The target was a DUF4314 domain-containing protein from Ruminococcus flavefaciens.

Target sequence: MQFPNERQLQALRERYPVGTRIRLIRMADDIAPVPPGTTGTVAIIDDAGNIHMKWDNGRSLALIEGADEFEVISGG

Starting nanobody binder, numbered sequentially along the chain: EVQLQASGGGLVQAGGSLRLSCAASRSISGFLAMGWYRQAPGKQRELVASILDGGRTRYPDSVKGRFAISRDNAENTVYLQMNSLKPEDTAVYYCNTLEDFTTEFWGQGTQVTVSS

This is the structural model for those sequences.
């Protein structure tokens, strides 16, 4: 899995700004994944393109676009 | 507050190996992400390895298969194993950590010089 270049990182941050609400569909993390269906809020996107989450269940595992499956959910 | 000390750099011939260490002043257990960056003279800093809290690692193609990031929570240390080194790997290497959503710490650099 590659790191995003500057254009890709900017696009990622524009697509998922801080505060974006997300529902997890499937996480590719193989140690202690967040359960499918869990909702949370984007907290920060780091320079590696990891989407760090404040999950509603108290977890904070990051998402990787292209590896994990998730959907943006509107507030309304 | 976390202080990070990077060490393990030096002069090595092409094809050689080095292991860099990044020792933290306190526990790194639960940190969201840790990484190694490098910066050669006249170049922008680039990320060369990342490890997430869940253990997933990522590398750019330029070092993939040659570099390996790991962490030892018992020793509060992050490592970068660098194999098959090339002259283009010559740079100052920096470690950093993301403790939480707002708190990032940087180590001082360690020089790696790869001679042909």
């Amino acid at each position: 899995m590659q790191f995003p270049n500057e254009r890709q990182l900017q696009a990622l941050r524009e697509r998922y700004p801080v505060g974006t609400r997300i529902r997890l569909i499937r996480m590719a993390d193989d140690i202690a994944p967040v359960p499918p269906g869990t909702t949370g809020t984007v907290a920060i996107i780091d320079d590696a393109g990891n989407i760090h989450m404040k999950w509603d269940n108290g977890r904070s595992l990051a998402l990787i676009e292209g590896a994990d499956e998730f959907e943006v959910i509107s507030g309304g | 507050e976390v202080q990070l000390q990077a060490s393990g750099g030096g002069l090595v011939q092409a094809g050689g190996s080095l292991r860099l260490s990044c020792a933290a002043s306190r526990s790194i257990s639960g940190f969201l992400a840790m990484g190694w960056y490098r910066q050669a003279p006249g170049k922008q800093r680039e990320l060369v390895a990342s490890i997430l809290d869940g253990g997933r690692t990522r590398y750019p193609d330029s070092v993939k298969g040659r570099f390996a990031i790991s962490r030892d929570n018992a020793e509060n240390t992050v490592y970068l194993q660098m194999n098959s080194l090339k002259p283009e790997d010559t740079a100052v290497y920096y470690c950093n950590t993301l403790e939480d959503f707002t708190t990032e710490f940087w180590g001082q650099g360690t020089q790696v010089t790869v001679s042909s």

All structures and effects on binding described here were computed predictions, not measurements.

## Design 1

The binder mutations L to H at position 52, R to Y at position 56 and F to E at position 101 together ranked far worse than the starting sequence. No reliable complex was modelled. In CDR2, L52 had rested against target N50 and A62, while R56 had contacted I64, hydrogen-bonded to the A62 backbone and formed a salt bridge with D68. In CDR3, F101 had covered target A43, H52, M53, K54 and S60. The loss could not be assigned to any one mutation.

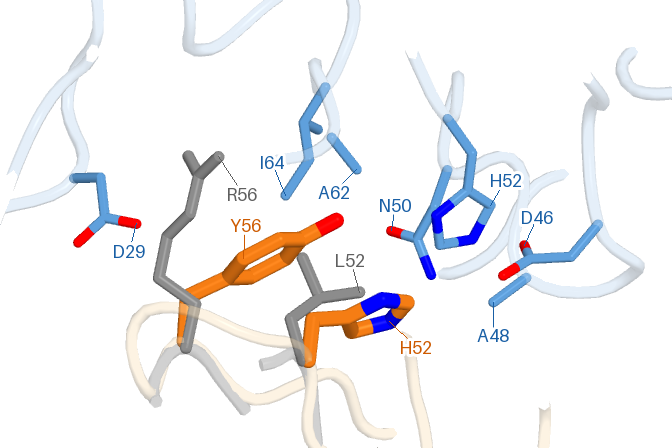
Binder mutations R to Y at 56 and L to H at 52 (old side chains gray, new orange), overlaid on the earlier pose near target N50, A62 and I64 (blue). Only one of the repeated predictions is pictured each time, with dashes for its possible hydrogen bonds; the text counts only contacts that most of the models share.

## Design 2

Combining L to I at position 32, D to E at position 53 and R to G at position 56 sharply lowered predicted affinity. The binder's placement became uncertain. Its L32, in CDR1, had touched target H52, and its D53 had only grazed L61. Glycine could not supply the arginine's salt bridge to target D68, a plausible but unisolated cause.

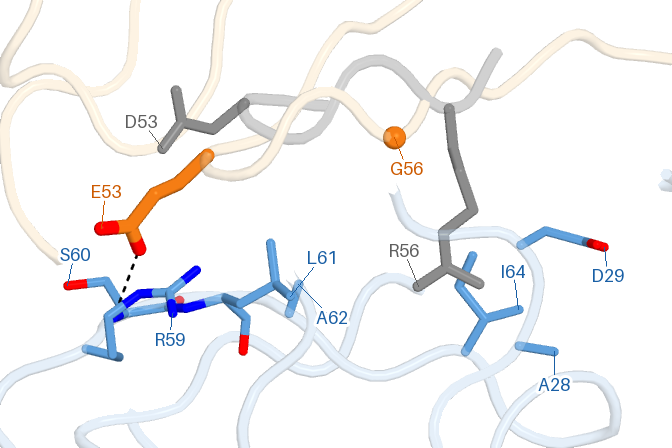
Binder mutations R to G at 56 and D to E at 53, near target L61, A62 and I64.

## Design 3

With F to S at position 101 alone, predicted affinity fell. The phenylalanine had spread across target A43, H52, M53, K54 and S60, whereas serine reached only I44. A small polar side chain probably left this broad patch uncovered.

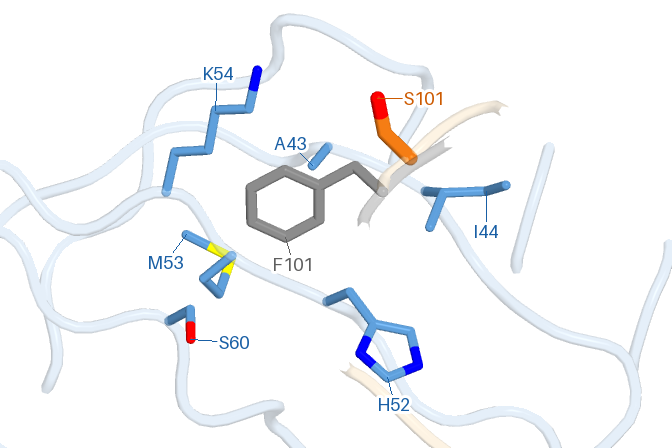
Binder mutation F to S at 101, with target A43, I44, H52, M53 and K54.

## Design 4

Changing L to A at position 98 was predicted to destabilize the complex severely. This CDR3 leucine had lain against target H52, and without it no dependable binding arrangement emerged. Alanine was presumably too short to reach the histidine ring.

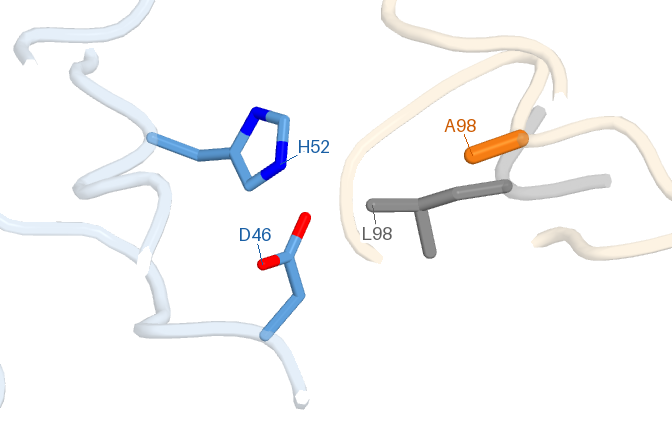
Binder mutation L to A at 98, beside target D46 and H52.

## Design 5

The mutation L to F at position 32 left predicted affinity essentially unchanged. Phenylalanine kept the contact with target H52 and added S60. Elsewhere, binder L52 gained target I64, while binder R58 lost its hydrogen bond to the Q2 backbone. The larger ring appeared to fit without net benefit, and the starting sequence remained the current lead.

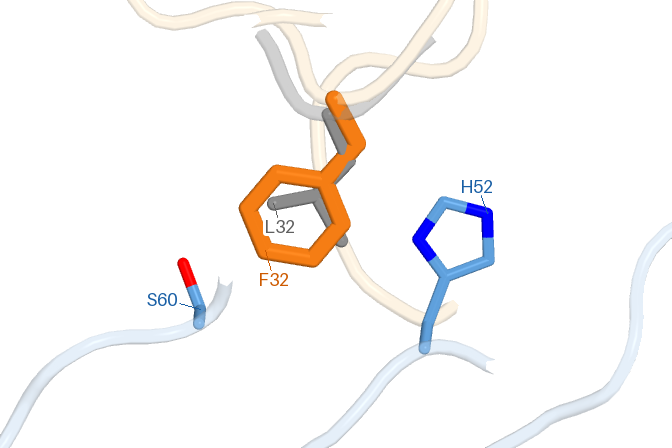
Binder mutation L to F at 32, beside target H52 and S60.

## Design 6

Replacing E with P at position 99 had a positive predicted effect, and this design became the current lead. Neither residue contacted the target consistently, although binder E104 now touched target D46 and D47 and hydrogen-bonded to the D47 backbone. Proline may have stiffened CDR3, or removing a negative charge may have suited the acidic target. The contacts did not establish the cause.

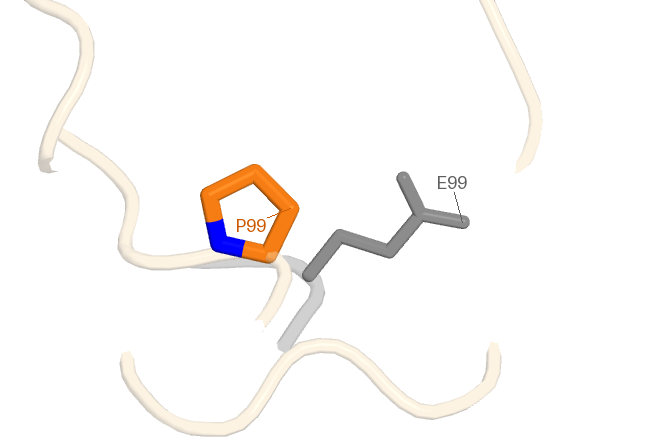
Binder mutation E to P at 99, with no target residue close enough to be drawn.

## Design 7

A design with L to A at position 32 ranked worse than the current lead. Leucine had only brushed target H52 and S60 in that lead, and alanine kept a faint contact with H52. Binder D61 gained a hydrogen bond to target Q2, but binder L98, F101 and E104 lost contact with target I44, M53 and D46, respectively. Bulk at position 32 may therefore have helped to support CDR3.

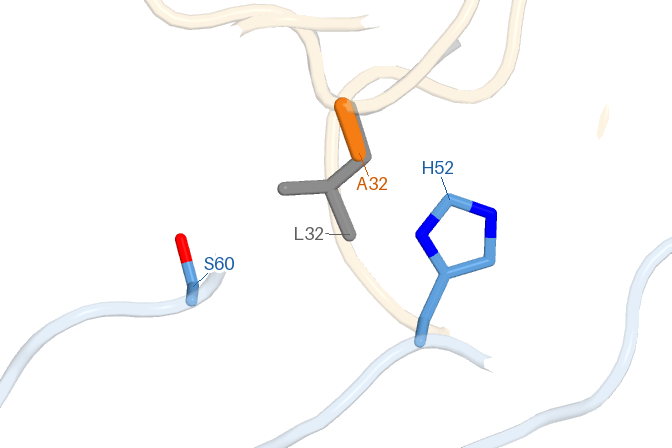
Binder mutation L to A at 32, beside target H52 and S60.

## Design 8

Predicted affinity rose when S to A at position 29, S to V at position 50 and Y to E at position 59 were introduced together. All three joined P99 in the current lead. Position 29, in CDR1, had no stable target contact before or after. In CDR2, valine met target F3 as serine had, but offered the ring a nonpolar surface, and the slight contacts of position 59 shifted from target Q2 and F3 to M1 and F3. Binder R58 also gained target M1, and R56 a hydrogen bond to the A62 backbone. This design alone could not apportion the benefit.

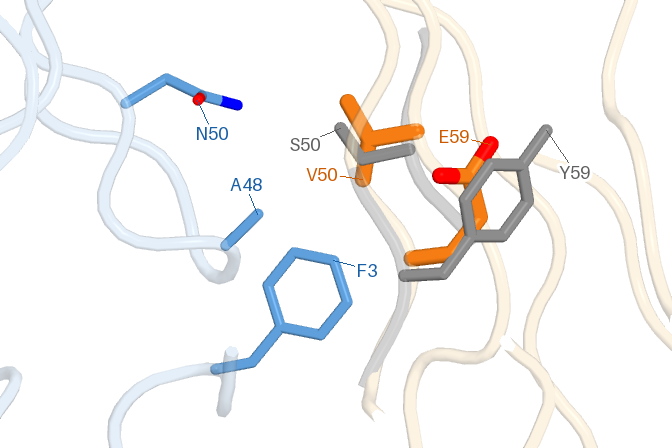
Binder mutations S to V at 50 and Y to E at 59, near target F3, A48 and N50.

## Design 9

Reverting E to Y at position 59 had a negative predicted effect. Both side chains merely skimmed the target's first residues. With tyrosine, however, binder R58 lost contact with target M1, and framework residue D61 lost its hydrogen bonds to the M1 backbone. Glutamate thus appeared to help indirectly, perhaps by favoring a close approach of the target's positively charged amino terminus.

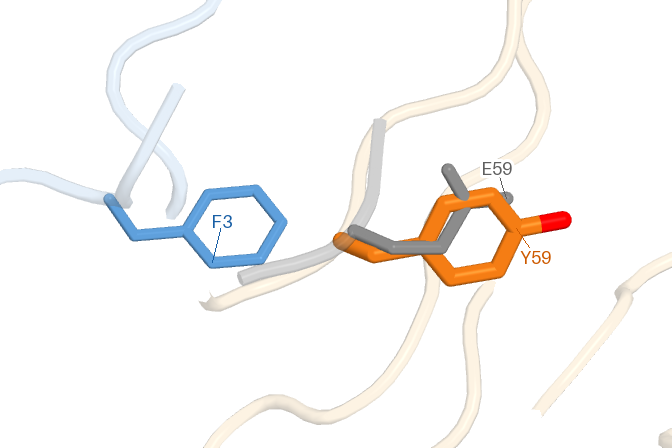
Binder mutation E to Y at 59, near target F3.

## Design 10

The mutations L to I at position 32, L to I at position 52 and D to E at position 53 ranked far below the current lead. Binder I32 still met target H52, and E53 gained a hydrogen bond to S60, but binder I52 only grazed N50 and A62, where leucine had fitted closely. Binder R58 lost its hydrogen bond to the target A48 backbone, and D61 loosened from M1. Isoleucine's earlier branching may have fitted position 52 poorly, although that mutation was not tested alone.

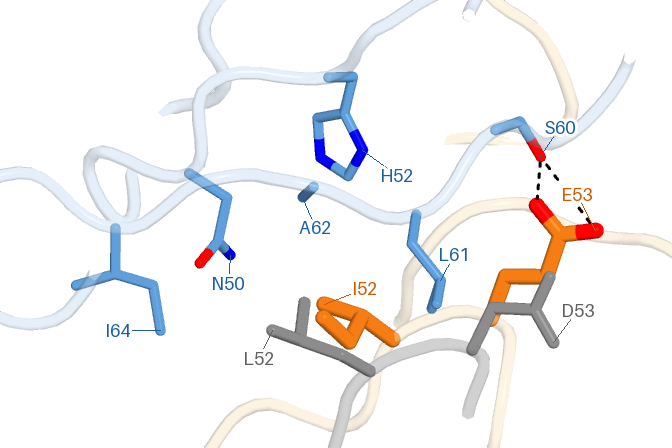
Binder mutations L to I at 52 and D to E at 53, near target N50, S60 and A62.

## Design 11

Together, L to D at position 52, L to T at position 98 and F to Y at position 101 greatly reduced predicted affinity. Binder D52 left target N50 and A62 and only brushed L61, while T98 traded the contact with target H52 for a hydrogen bond to D46. Binder Y101 kept most of the phenylalanine's contacts and hydrogen-bonded to the target M53 backbone, but D61 lost its bonds to M1. The new polar contacts apparently did not compensate for the lost nonpolar ones, though individual effects were unresolved.

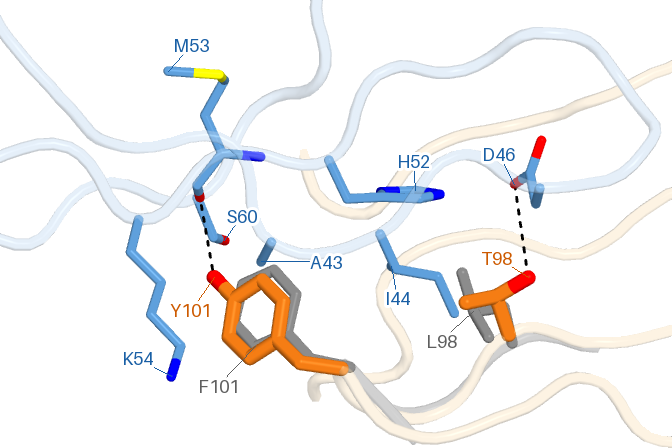
Binder mutations F to Y at 101 and L to T at 98, near target D46, H52 and M53.

## Design 12

For F to L at position 101, the predicted effect was strongly negative. Leucine retained target A43, H52 and K54 but not I44 or M53. Binder L32 also separated from target H52, and binder L52 from A62. Taken with the serine result, this suggested that the patch needed a broad, flat ring and that hydrophobicity alone was insufficient.

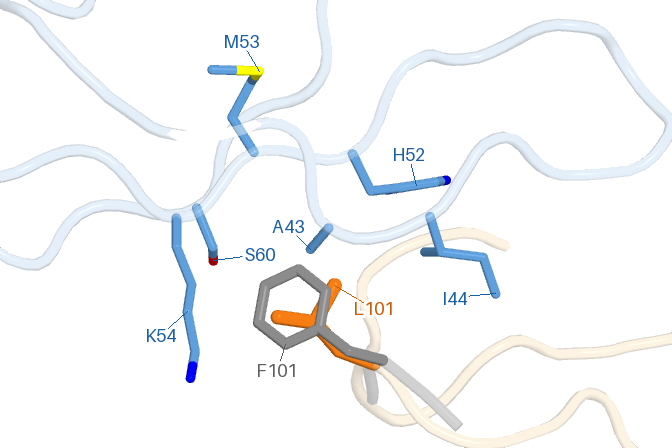
Binder mutation F to L at 101, with target A43, I44, H52, M53 and K54.

## Design 13

The CDR3 mutation E to S at position 104 was predicted to stabilize the complex, and it was carried into the current lead. Glutamate had sat near the likewise negative target D47, whereas serine made no persistent target contact. The gain most likely came from relieving charge repulsion.

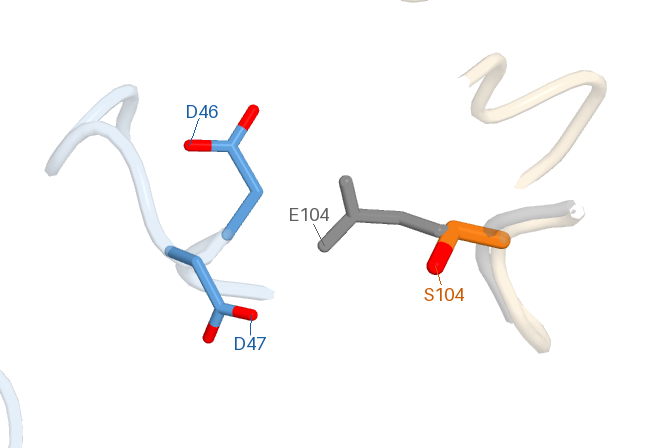
Binder mutation E to S at 104, near target D46 and D47.

## Design 14

Predicted affinity was much lower with L to F at position 52, D to E at position 53 and R to E at position 58. The complex could not be modelled with confidence. Binder R58 had lain against target F3 and I64 and hydrogen-bonded to N50 and the A48 backbone. Glutamate could not donate those bonds, and phenylalanine at 52 may have crowded target N50 and A62, but these effects were not separated.

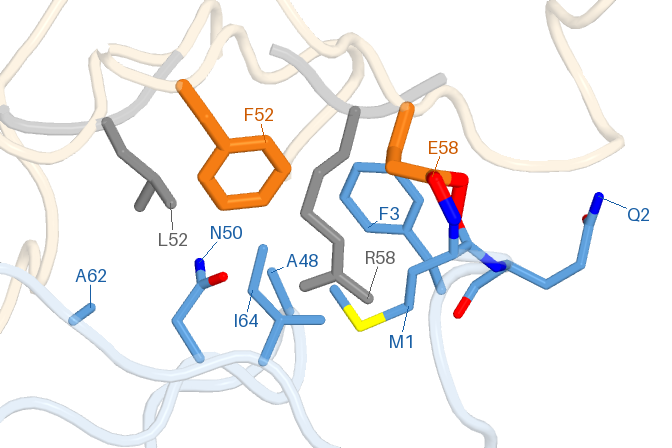
Binder mutations R to E at 58 and L to F at 52, near target F3, A48, N50 and A62.

## Design 15

Returning V to S at position 50 ranked far worse than the current lead. Serine still touched target F3, but binder D61 lost its hydrogen bonds and close contact with M1 and met Q2 instead. Valine probably seated the F3 ring better and so helped to position the target's amino terminus.

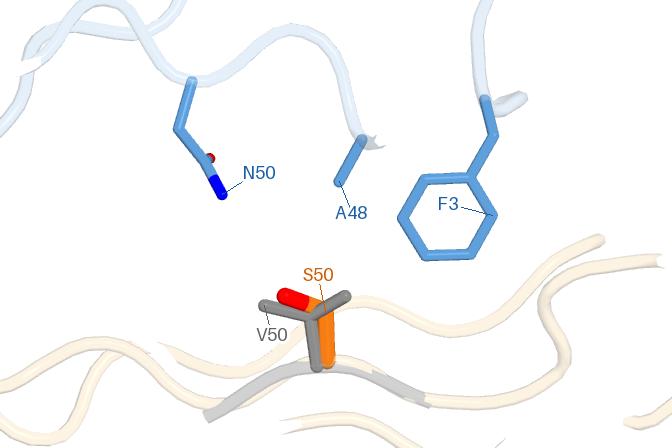
Binder mutation V to S at 50, with target F3, A48 and N50.

## Design 16

The combination of L to Y at position 52, D to W at position 53 and G to K at position 54 had a large negative predicted effect. No trustworthy pose resulted. Binder L52 had fitted against target N50 and A62, D53 had skimmed S60 and L61, and G54 had lain lightly by D29, I31 and L61. Enlarging all three may have overfilled the space around CDR2.

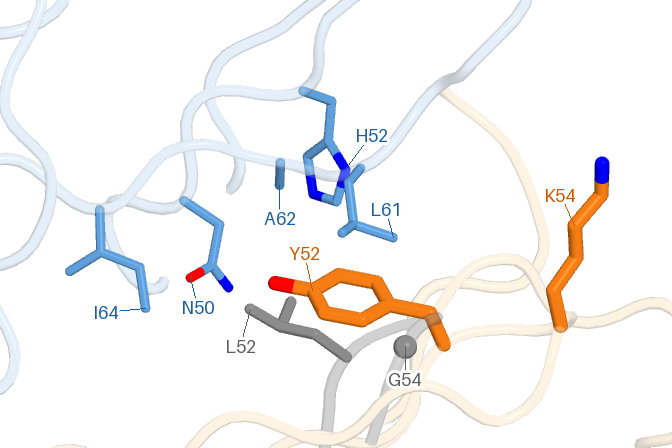
Binder mutations L to Y at 52 and G to K at 54, near target N50, L61 and A62.

## Design 17

With L to V at position 98, predicted affinity fell steeply. Valine lost the leucine's contact with target H52 and only grazed I44 and D46, while binder D61 detached from M1. As with alanine and threonine, the shorter side chain seemed unable to reach the histidine.

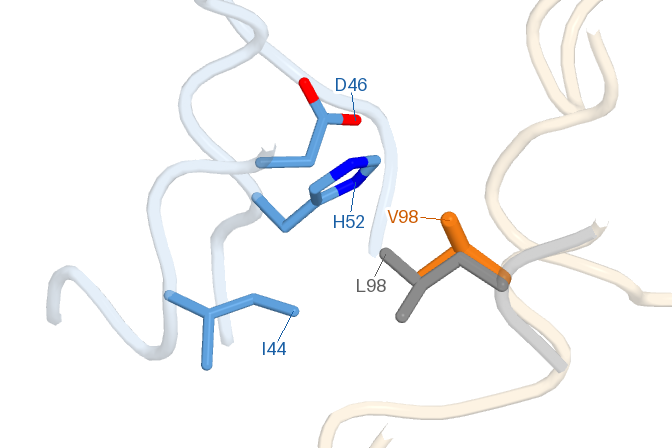
Binder mutation L to V at 98, with target I44, D46 and H52.

## Final design and target preferences

Design 13 was the best overall and ranked far better than the start, with a confidently predicted interface. It carried A29, V50, E59, P99 and S104.

Final binder sequence: EVQLQASGGGLVQAGGSLRLSCAASRSIAGFLAMGWYRQAPGKQRELVAVILDGGRTREPDSVKGRFAISRDNAENTVYLQMNSLKPEDTAVYYCNTLPDFTTSFWGQGTQVTVSS

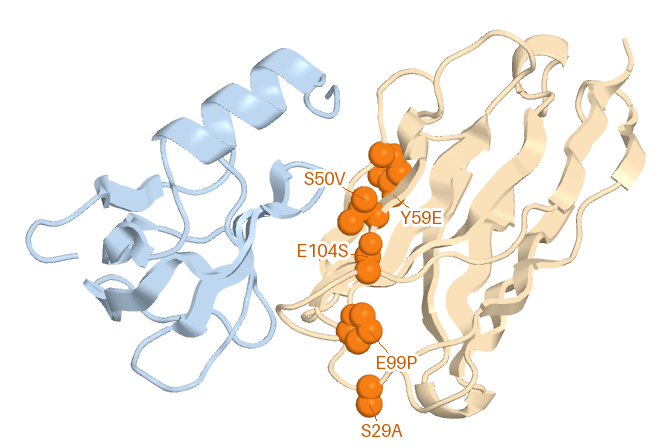
The final complex, with the target pale blue, the binder pale orange and side chains that differ from the start as orange spheres.

The predictions favored nonpolar cover around target H52: phenylalanine at binder position 101, leucine at 98, and leucine or phenylalanine at 32. Target F3 was met by binder L47, P60, R58 and V50, where valine was clearly preferred to serine. Glutamate at 59 outperformed tyrosine, apparently by helping binder D61 hold the target M1 backbone.

In CDR2, the favored design kept L52 against target N50 and A62, R56 paired with D68, and R58 bonded to N50 and the A48 backbone. These positions were mutated only in combinations, so their individual requirements remained less certain. At the edge of the interface, the predictions favored proline at binder position 99 and an uncharged serine at 104, while A29 had no demonstrated role. They disfavored shorter side chains at 32, 98 and 101, negative charge near target D47, and the simultaneous enlargement of binder positions 52 to 54.